User: The target is guanylate kinase from the Patescibacteria group.

Target sequence: MKGKLILVVGPTGSGKGTLLSYLRETEGASYVFPISCTTRAPRPGEKDGGTYYFLTKEEFEKREAAGEFLEWAAYGSNYYGTLKSEILPYIEQGKTVIREVEVQGARQIQTLLSNDDLQIIFIDAGEWADLERRILARASMTEAELLARRKRYEDELTFKGEAARVVANPDGGLEQAKIDFIQAVHELAAQ

Starting binder: QSLLDEARELFRAFYEVLKESEEGNSSVEEIDRIADLIYDVIEKLSPEELAEFAKFIIEFLKQNQ

Predicted structure:
Amino acid sequence: MKGKLILVVGPTGSGKGTLLSYLRETEGASYVFPISCTTRAPRPGEKDGGTYYFLTKEEFEKREAAGEFLEWAAYGSNYYGTLKSEILPYIEQGKTVIREVEVQGARQIQTLLSNDDLQIIFIDAGEWADLERRILARASMTEAELLARRKRYEDELTFKGEAARVVANPDGGLEQAKIDFIQAVHELAAQ
Amino acid sequence: QSLLDEARELFRAFYEVLKESEEGNSSVEEIDRIADLIYDVIEKLSPEELAEFAKFIIEFLKQNQ
């Protein structure tokens, strides 16, 4: 049976990082977790193949021109991306690959992979009113900043309808969200 | 939008992501991407703009403690 890529997508603050860490800690041996590439210089103590493969900009651009990235984006003067070699060979081996991406990365991957190879889990942070309260509890924001954040949240929500599974993680719901997330991964991996 | 305004907006977003990471709600990659955006803008600020940005950071942190 051919494997698949499961993308974990959700708005900032949805808890997707926590849920993914929980999966790695409890069932990490069952799945493949890609290492992304960056052009930023490694910091003291960072090793190639840990959190990232550290590339020069020239090497990144050469690989991009050769079609080696499944998705990538620029952030300031640095690039970040996920190589096809971190995903596609494992899918061919019948393995389940799990990756967290931003919405724009997910849309790039959707242009390259069919629904047979690609499944999406959307992490739902709840109603805008609840998310707004959590944001304002963390930091002050202007009305213009809140409007921009709401527009980004609304764009991220359009992706919810494209997901094979939706996992709710409302405030205070993390333990149930962990259970629901693990179940969603098991169901999609068994398909 | 001025570079100084952009730096202020990016710092607010960065602070939000840092607070979320203390709660386990964001990844190292999210932090890295915003930091790269801030660093790029900071390198383009004049000395006067950088002084204003530093004052903004100090006042922002006092208000959000």

Expert: All structures and outcomes here are computed predictions, with no binding measured.

User: If I drop the binder edit Leu37Gln, would I miss a better binder?

Expert: No, predicted binding declines sharply. Leu37, in helix 2, rests against target Tyr75. With polar glutamine the binder has no reliable placement, perhaps because a hydrophobic contact weakens.

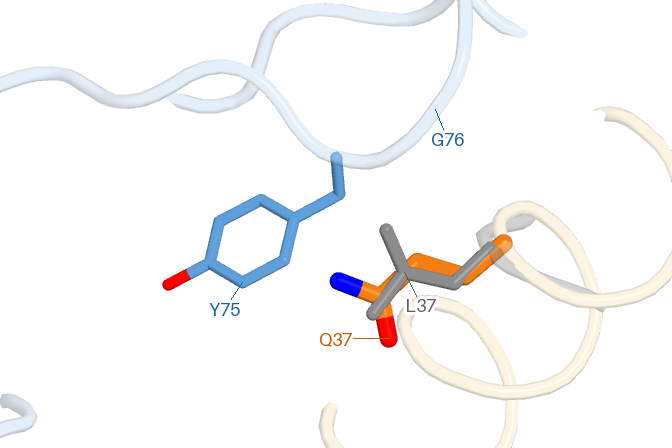
Leu37Gln overlaid on the earlier pose near Tyr75 and Gly76, with the old side chain gray, the new orange and target residues blue. Throughout, dashed lines are the polar contacts of just the one model drawn; the discussion ignores those that don't recur across predictions.

User: Would ordering Asp40Leu give me a better binder?

Expert: No, a far worse one is predicted. Asp40 lies against target Gly76, and leucine leaves the docking uncertain. That small contact doesn't explain the loss.

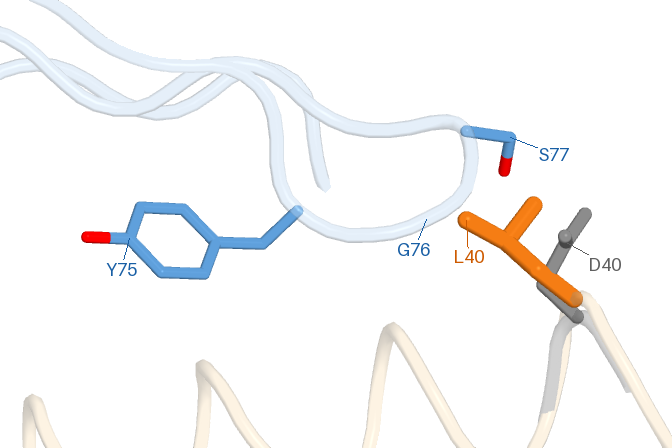
Asp40Leu overlaid on the earlier pose near target Tyr75, Gly76 and Ser77.

User: Does a candidate with Glu16Thr, Asn25Gly, Val28Met and Asp36Glu bind more tightly?

Expert: No, less tightly, by prediction, and its position is unresolved. Glu16 pairs with target Arg149, and Asp36 hydrogen-bonds to target Asn78 and Tyr80. Threonine lacks the charge and glutamate may overreach, but neither edit is isolated.

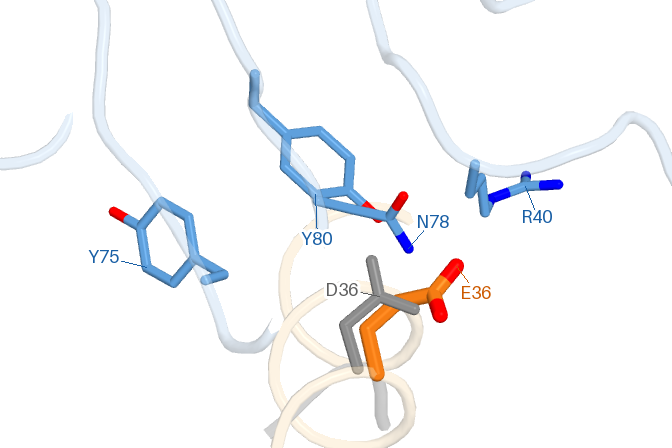
Asp36Glu overlaid on the earlier pose near target Tyr75, Asn78 and Tyr80.

User: Would I miss out by dropping Arg12His, Glu20Tyr, Glu30Met and Asp40Gln together?

Expert: No, modelled binding falls steeply, with no dependable pose. Arg12 bridges to target Glu145 and bonds to the target's Ser140 backbone, while Glu30 pairs with target Lys16. Losing those charges could contribute.

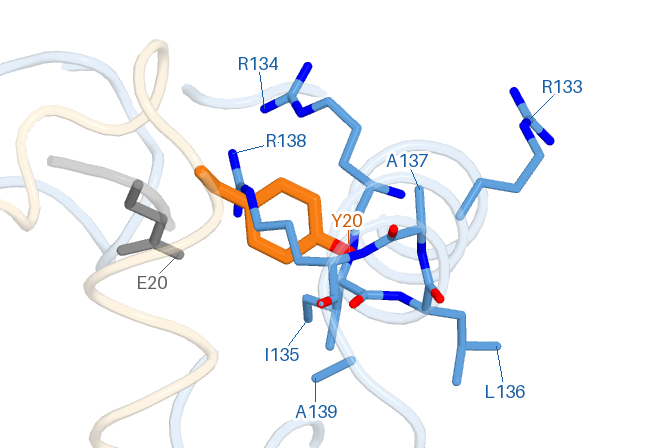
Glu20Tyr overlaid on the earlier pose near target Ile135, Arg138 and Ala139.

User: Would ordering Asn25Asp improve on the incumbent?

Expert: No, expect an equivalent binder, so the incumbent stays. This loop asparagine only grazes target Thr18, and aspartate finds no lasting partner.

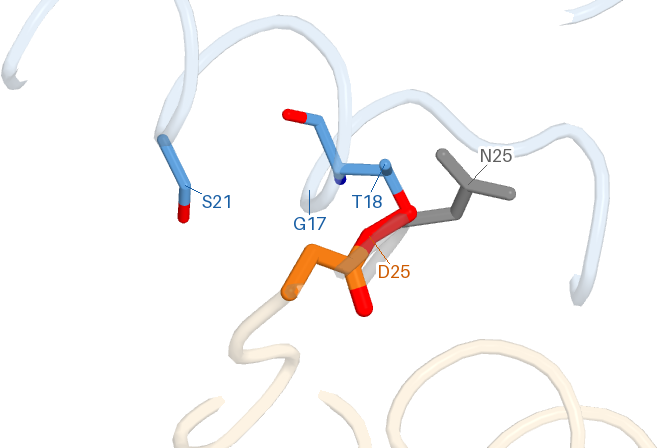
Asn25Asp near target Gly17, Thr18 and Ser21, with the old binder overlaid on the new pose.

User: Does Arg33Lys bind more tightly?

Expert: Yes, it is predicted to, and becomes the incumbent. Like arginine, lysine lies against target Tyr75 and Tyr80 and pairs with target Glu102, although it sits near positive target Arg99. Binder Asn25 gains a backbone hydrogen bond to target Ser21, so the slimmer side chain may allow better seating.

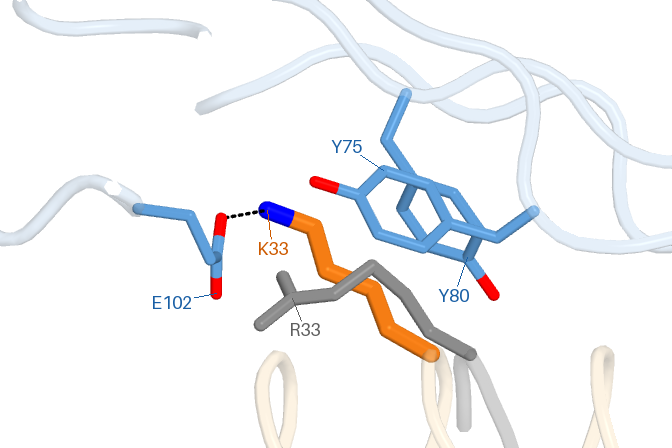
Arg33Lys with target Tyr75, Tyr80 and Glu102.

User: On this incumbent, would skipping Asp40Leu cost me a better binder?

Expert: No, predicted binding declines. Leucine still meets target Gly76, but the binder shifts, losing Asn25's bond to target Ser21 and Glu30's bridge to target Lys16. This site seems to prefer small, polar aspartate.

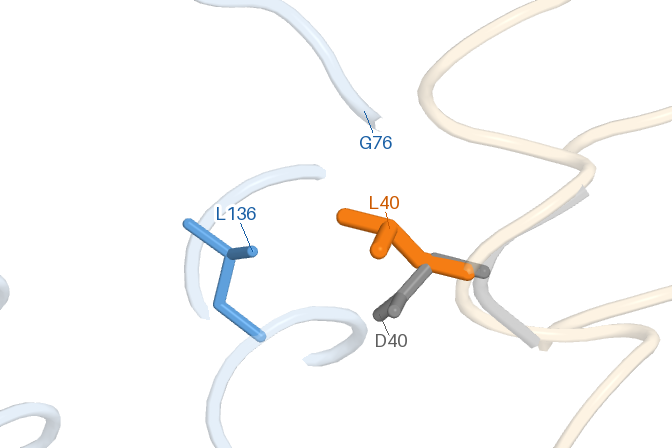
Asp40Leu near target Gly76 and Leu136, with the old binder overlaid on the new pose.

User: Would ordering Glu23Gly get me a better binder?

Expert: Yes, a better one is predicted, and it carries forward. Neither residue holds a target contact in this background. Binder Ser26 now meets target Gly17, while binder Val28 leaves target Thr51. Glycine may loosen the end of helix 1, but the contacts don't settle it.

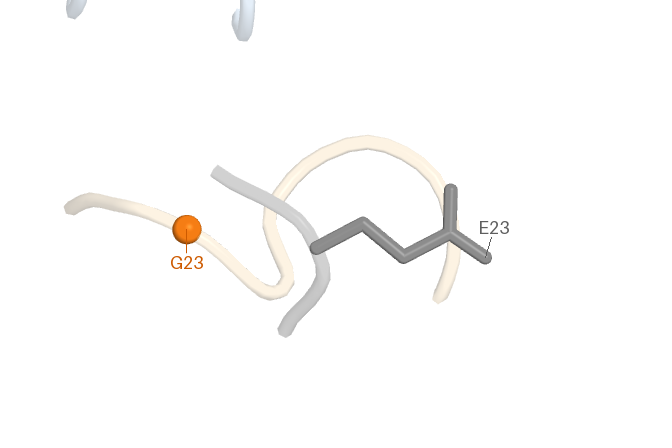
Glu23Gly, with the old binder overlaid on the new pose and no target residue close enough to draw.

User: Does combining Arg12Asp, Asp32Glu, Asp36Ser and Leu37Val tighten binding?

Expert: No, predicted binding is far weaker, with no settled arrangement. Position 12 turns negative beside target Glu145. The other edits alter side-chain reach where Asp32 pairs with target Arg40 and Arg43, and Asp36 and Leu37 meet target Tyr75. Any could matter.

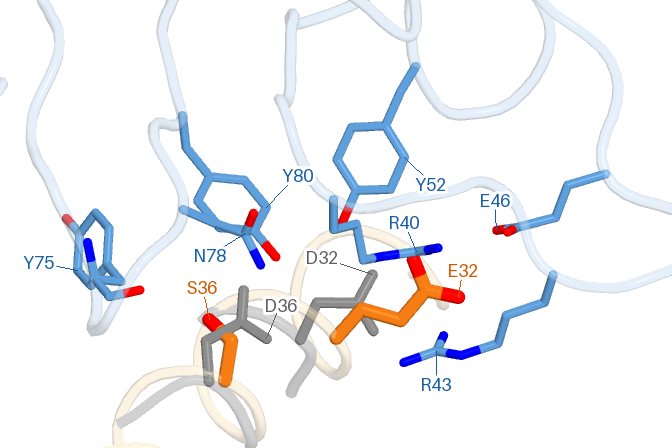
Asp32Glu and Asp36Ser overlaid on the earlier pose near target Arg40, Arg43, Asn78 and Tyr80.

User: I'm tempted to drop the candidate with Gln1Leu, Asp5Glu and Glu30Arg. Would I miss anything?

Expert: Yes, it is predicted to bind better and takes over. Leu1 covers target Ala144, Glu145 and Ala148, where glutamine hardly reached. The longer Glu5 hydrogen-bonds to target Thr142. Arg30 trades a bridge to target Lys16 for one to target Glu100, formerly a repulsive neighbor. Binder Arg8 and Glu9 also gain bridges, to target Glu145 and Arg149 respectively. No edit can claim sole credit.

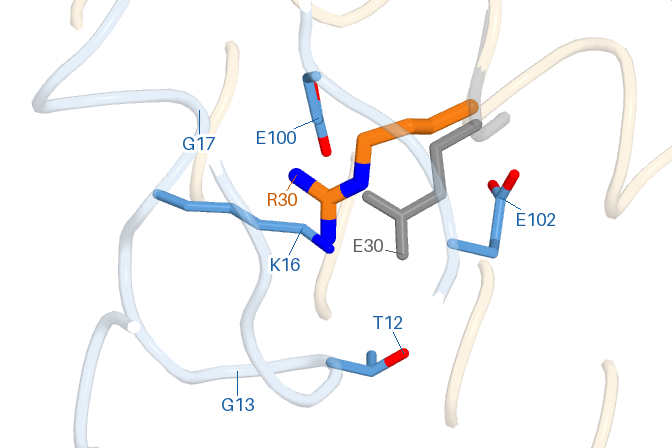
Glu30Arg with target Lys16, Glu100 and Glu102.

User: Would ordering Ala13Glu, Glu20Ile, Gly24Thr and Asp32Pro together give me a better binder?

Expert: No, the prediction is much worse and the placement unclear. Isoleucine can't reproduce Glu20's hydrogen bonds to the target backbone at Gly13, Gly15 and Gly17. Proline removes Asp32's salt bridges and may distort helix 2.

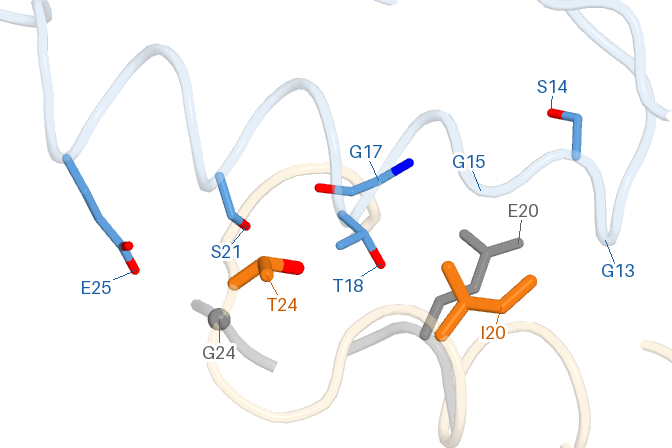
Glu20Ile and Gly24Thr overlaid on the earlier pose near target Gly15, Gly17 and Ser21.

User: Does Glu29Phe bind more tightly?

Expert: No, far less tightly in the prediction, with no trustworthy docking. Glu29 hydrogen-bonds to target Ser36, pairs with target Arg99 and touches target Tyr52. A bulky, uncharged ring offers neither polar interaction, which likely explains the loss.

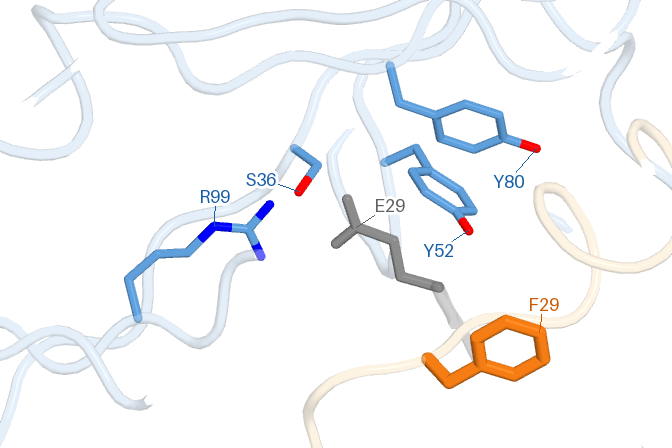
Glu29Phe overlaid on the earlier pose near target Ser36, Tyr52 and Arg99.

User: Would dropping Lys19Glu mean missing a better binder?

Expert: No, predicted binding is about the same, and the incumbent stands. Lys19 has no stable partner here, whereas glutamate pairs with target Arg138. An added salt bridge need not bring a gain.

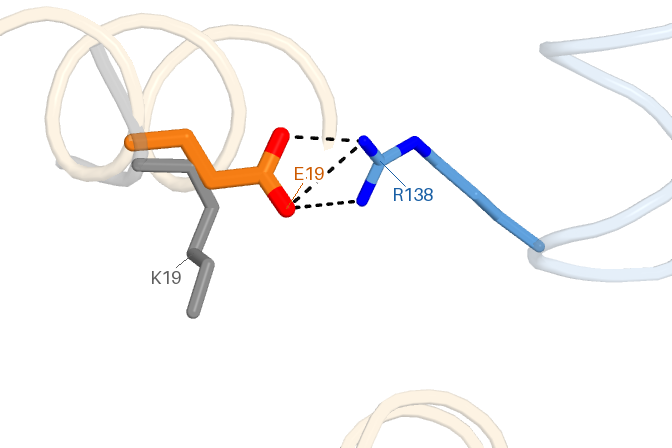
Lys19Glu with target Arg138.

User: Would ordering Glu5Gln, Glu9Asp, Glu20Gln and Asp36Arg together be an upgrade?

Expert: No, expect a far worse binder with no well-defined pose. Neutral Gln20 may hold the target's glycine-rich loop less well, and long, positive arginine probably can't replace Asp36's bonds to target Asn78 and Tyr80. The causes can't be separated.

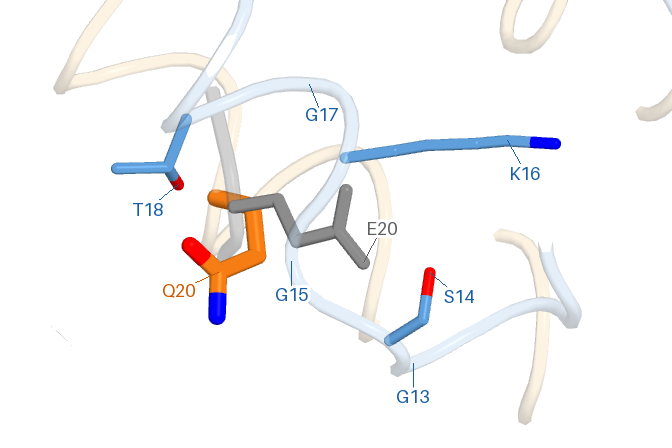
Glu20Gln overlaid on the earlier pose near target Gly13 through Thr18.

User: Does the candidate with Glu5Trp, Gly24His, Asn25Gln and Val28Gly bind more tightly?

Expert: No, modelled binding is weaker. Trp5 leans on target Glu145 and Arg149 but gives up the hydrogen bond to target Thr142, and binder Arg12 loses its bridge to that glutamate. His24's contact with target Ser21 apparently doesn't compensate.

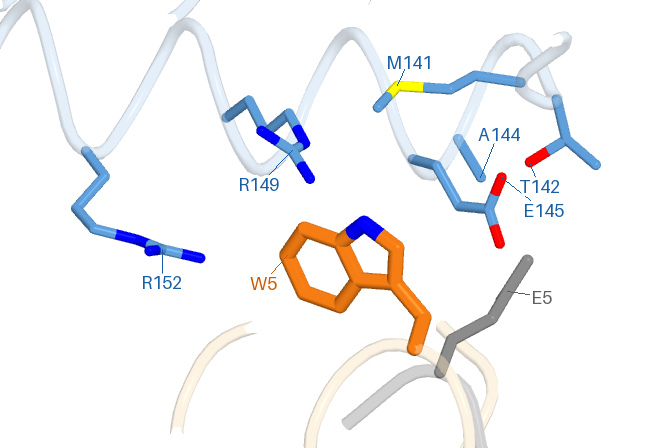
Glu5Trp with target Thr142, Glu145 and Arg149.

User: Would I miss a better binder by dropping the combination of Glu9Leu, Ala13Glu, Lys19Glu and Leu37Gln?

Expert: Yes, it is predicted to bind better and becomes the incumbent. Leu9 stays against target Glu145 but forfeits bridges to target Arg149 and Arg152. Glu13 picks up the latter, and Glu19 pairs with target Arg138. Binder Arg12 loses its salt bridge but bonds to the target backbone at Ile135 and Ala139. Gln37 keeps the contact with target Tyr75, so its earlier solo loss seems to depend on context.

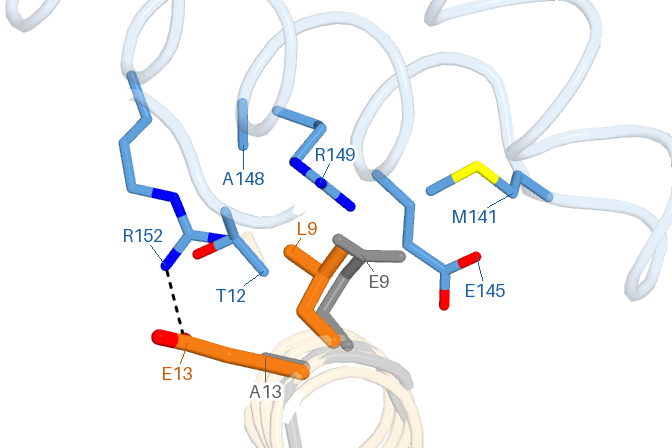
Glu9Leu and Ala13Glu with target Glu145, Arg149 and Arg152.

User: Which design comes out best, and what does this target want?

Expert: That last candidate, with a confidently modelled interface and far better predicted binding than the start.

Final binder: LSLLEEARLLFREFYEVLEESEGGNSSVERIDKIADQIYDVIEKLSPEELAEFAKFIIEFLKQNQ

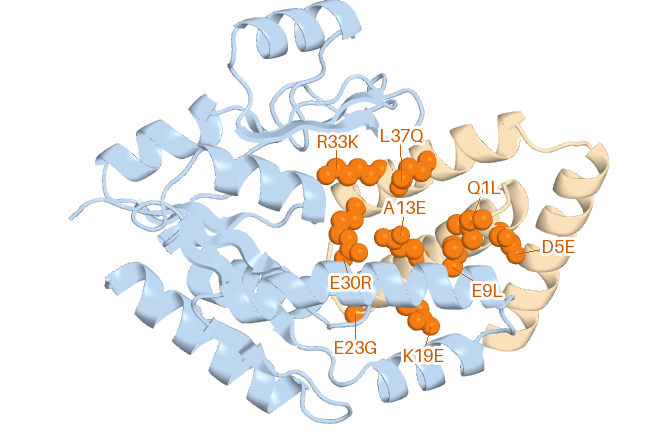
The final complex, with the target pale blue, the binder pale orange and changed side chains as orange spheres.

On binder helix 2, the predictions favor Glu29 facing target Ser36 and Arg99, Asp32 facing target Arg40 and Arg43, and Lys33 and Asp36 against target Tyr75 and Tyr80. Along helix 1, they favor Arg8 beside target Glu145, Arg12 bonding to the target backbone, Glu13 and Glu16 facing target Arg152 and Arg149, and Glu20 at the glycine-rich loop. Leucine at the binder's tip suits the target's alanines.

The clearest things to avoid are phenylalanine at binder position 29 and leucine at 40. Replacing Arg12, Glu20, Asp32 or Asp36 also looks risky, though that evidence comes only from combined edits.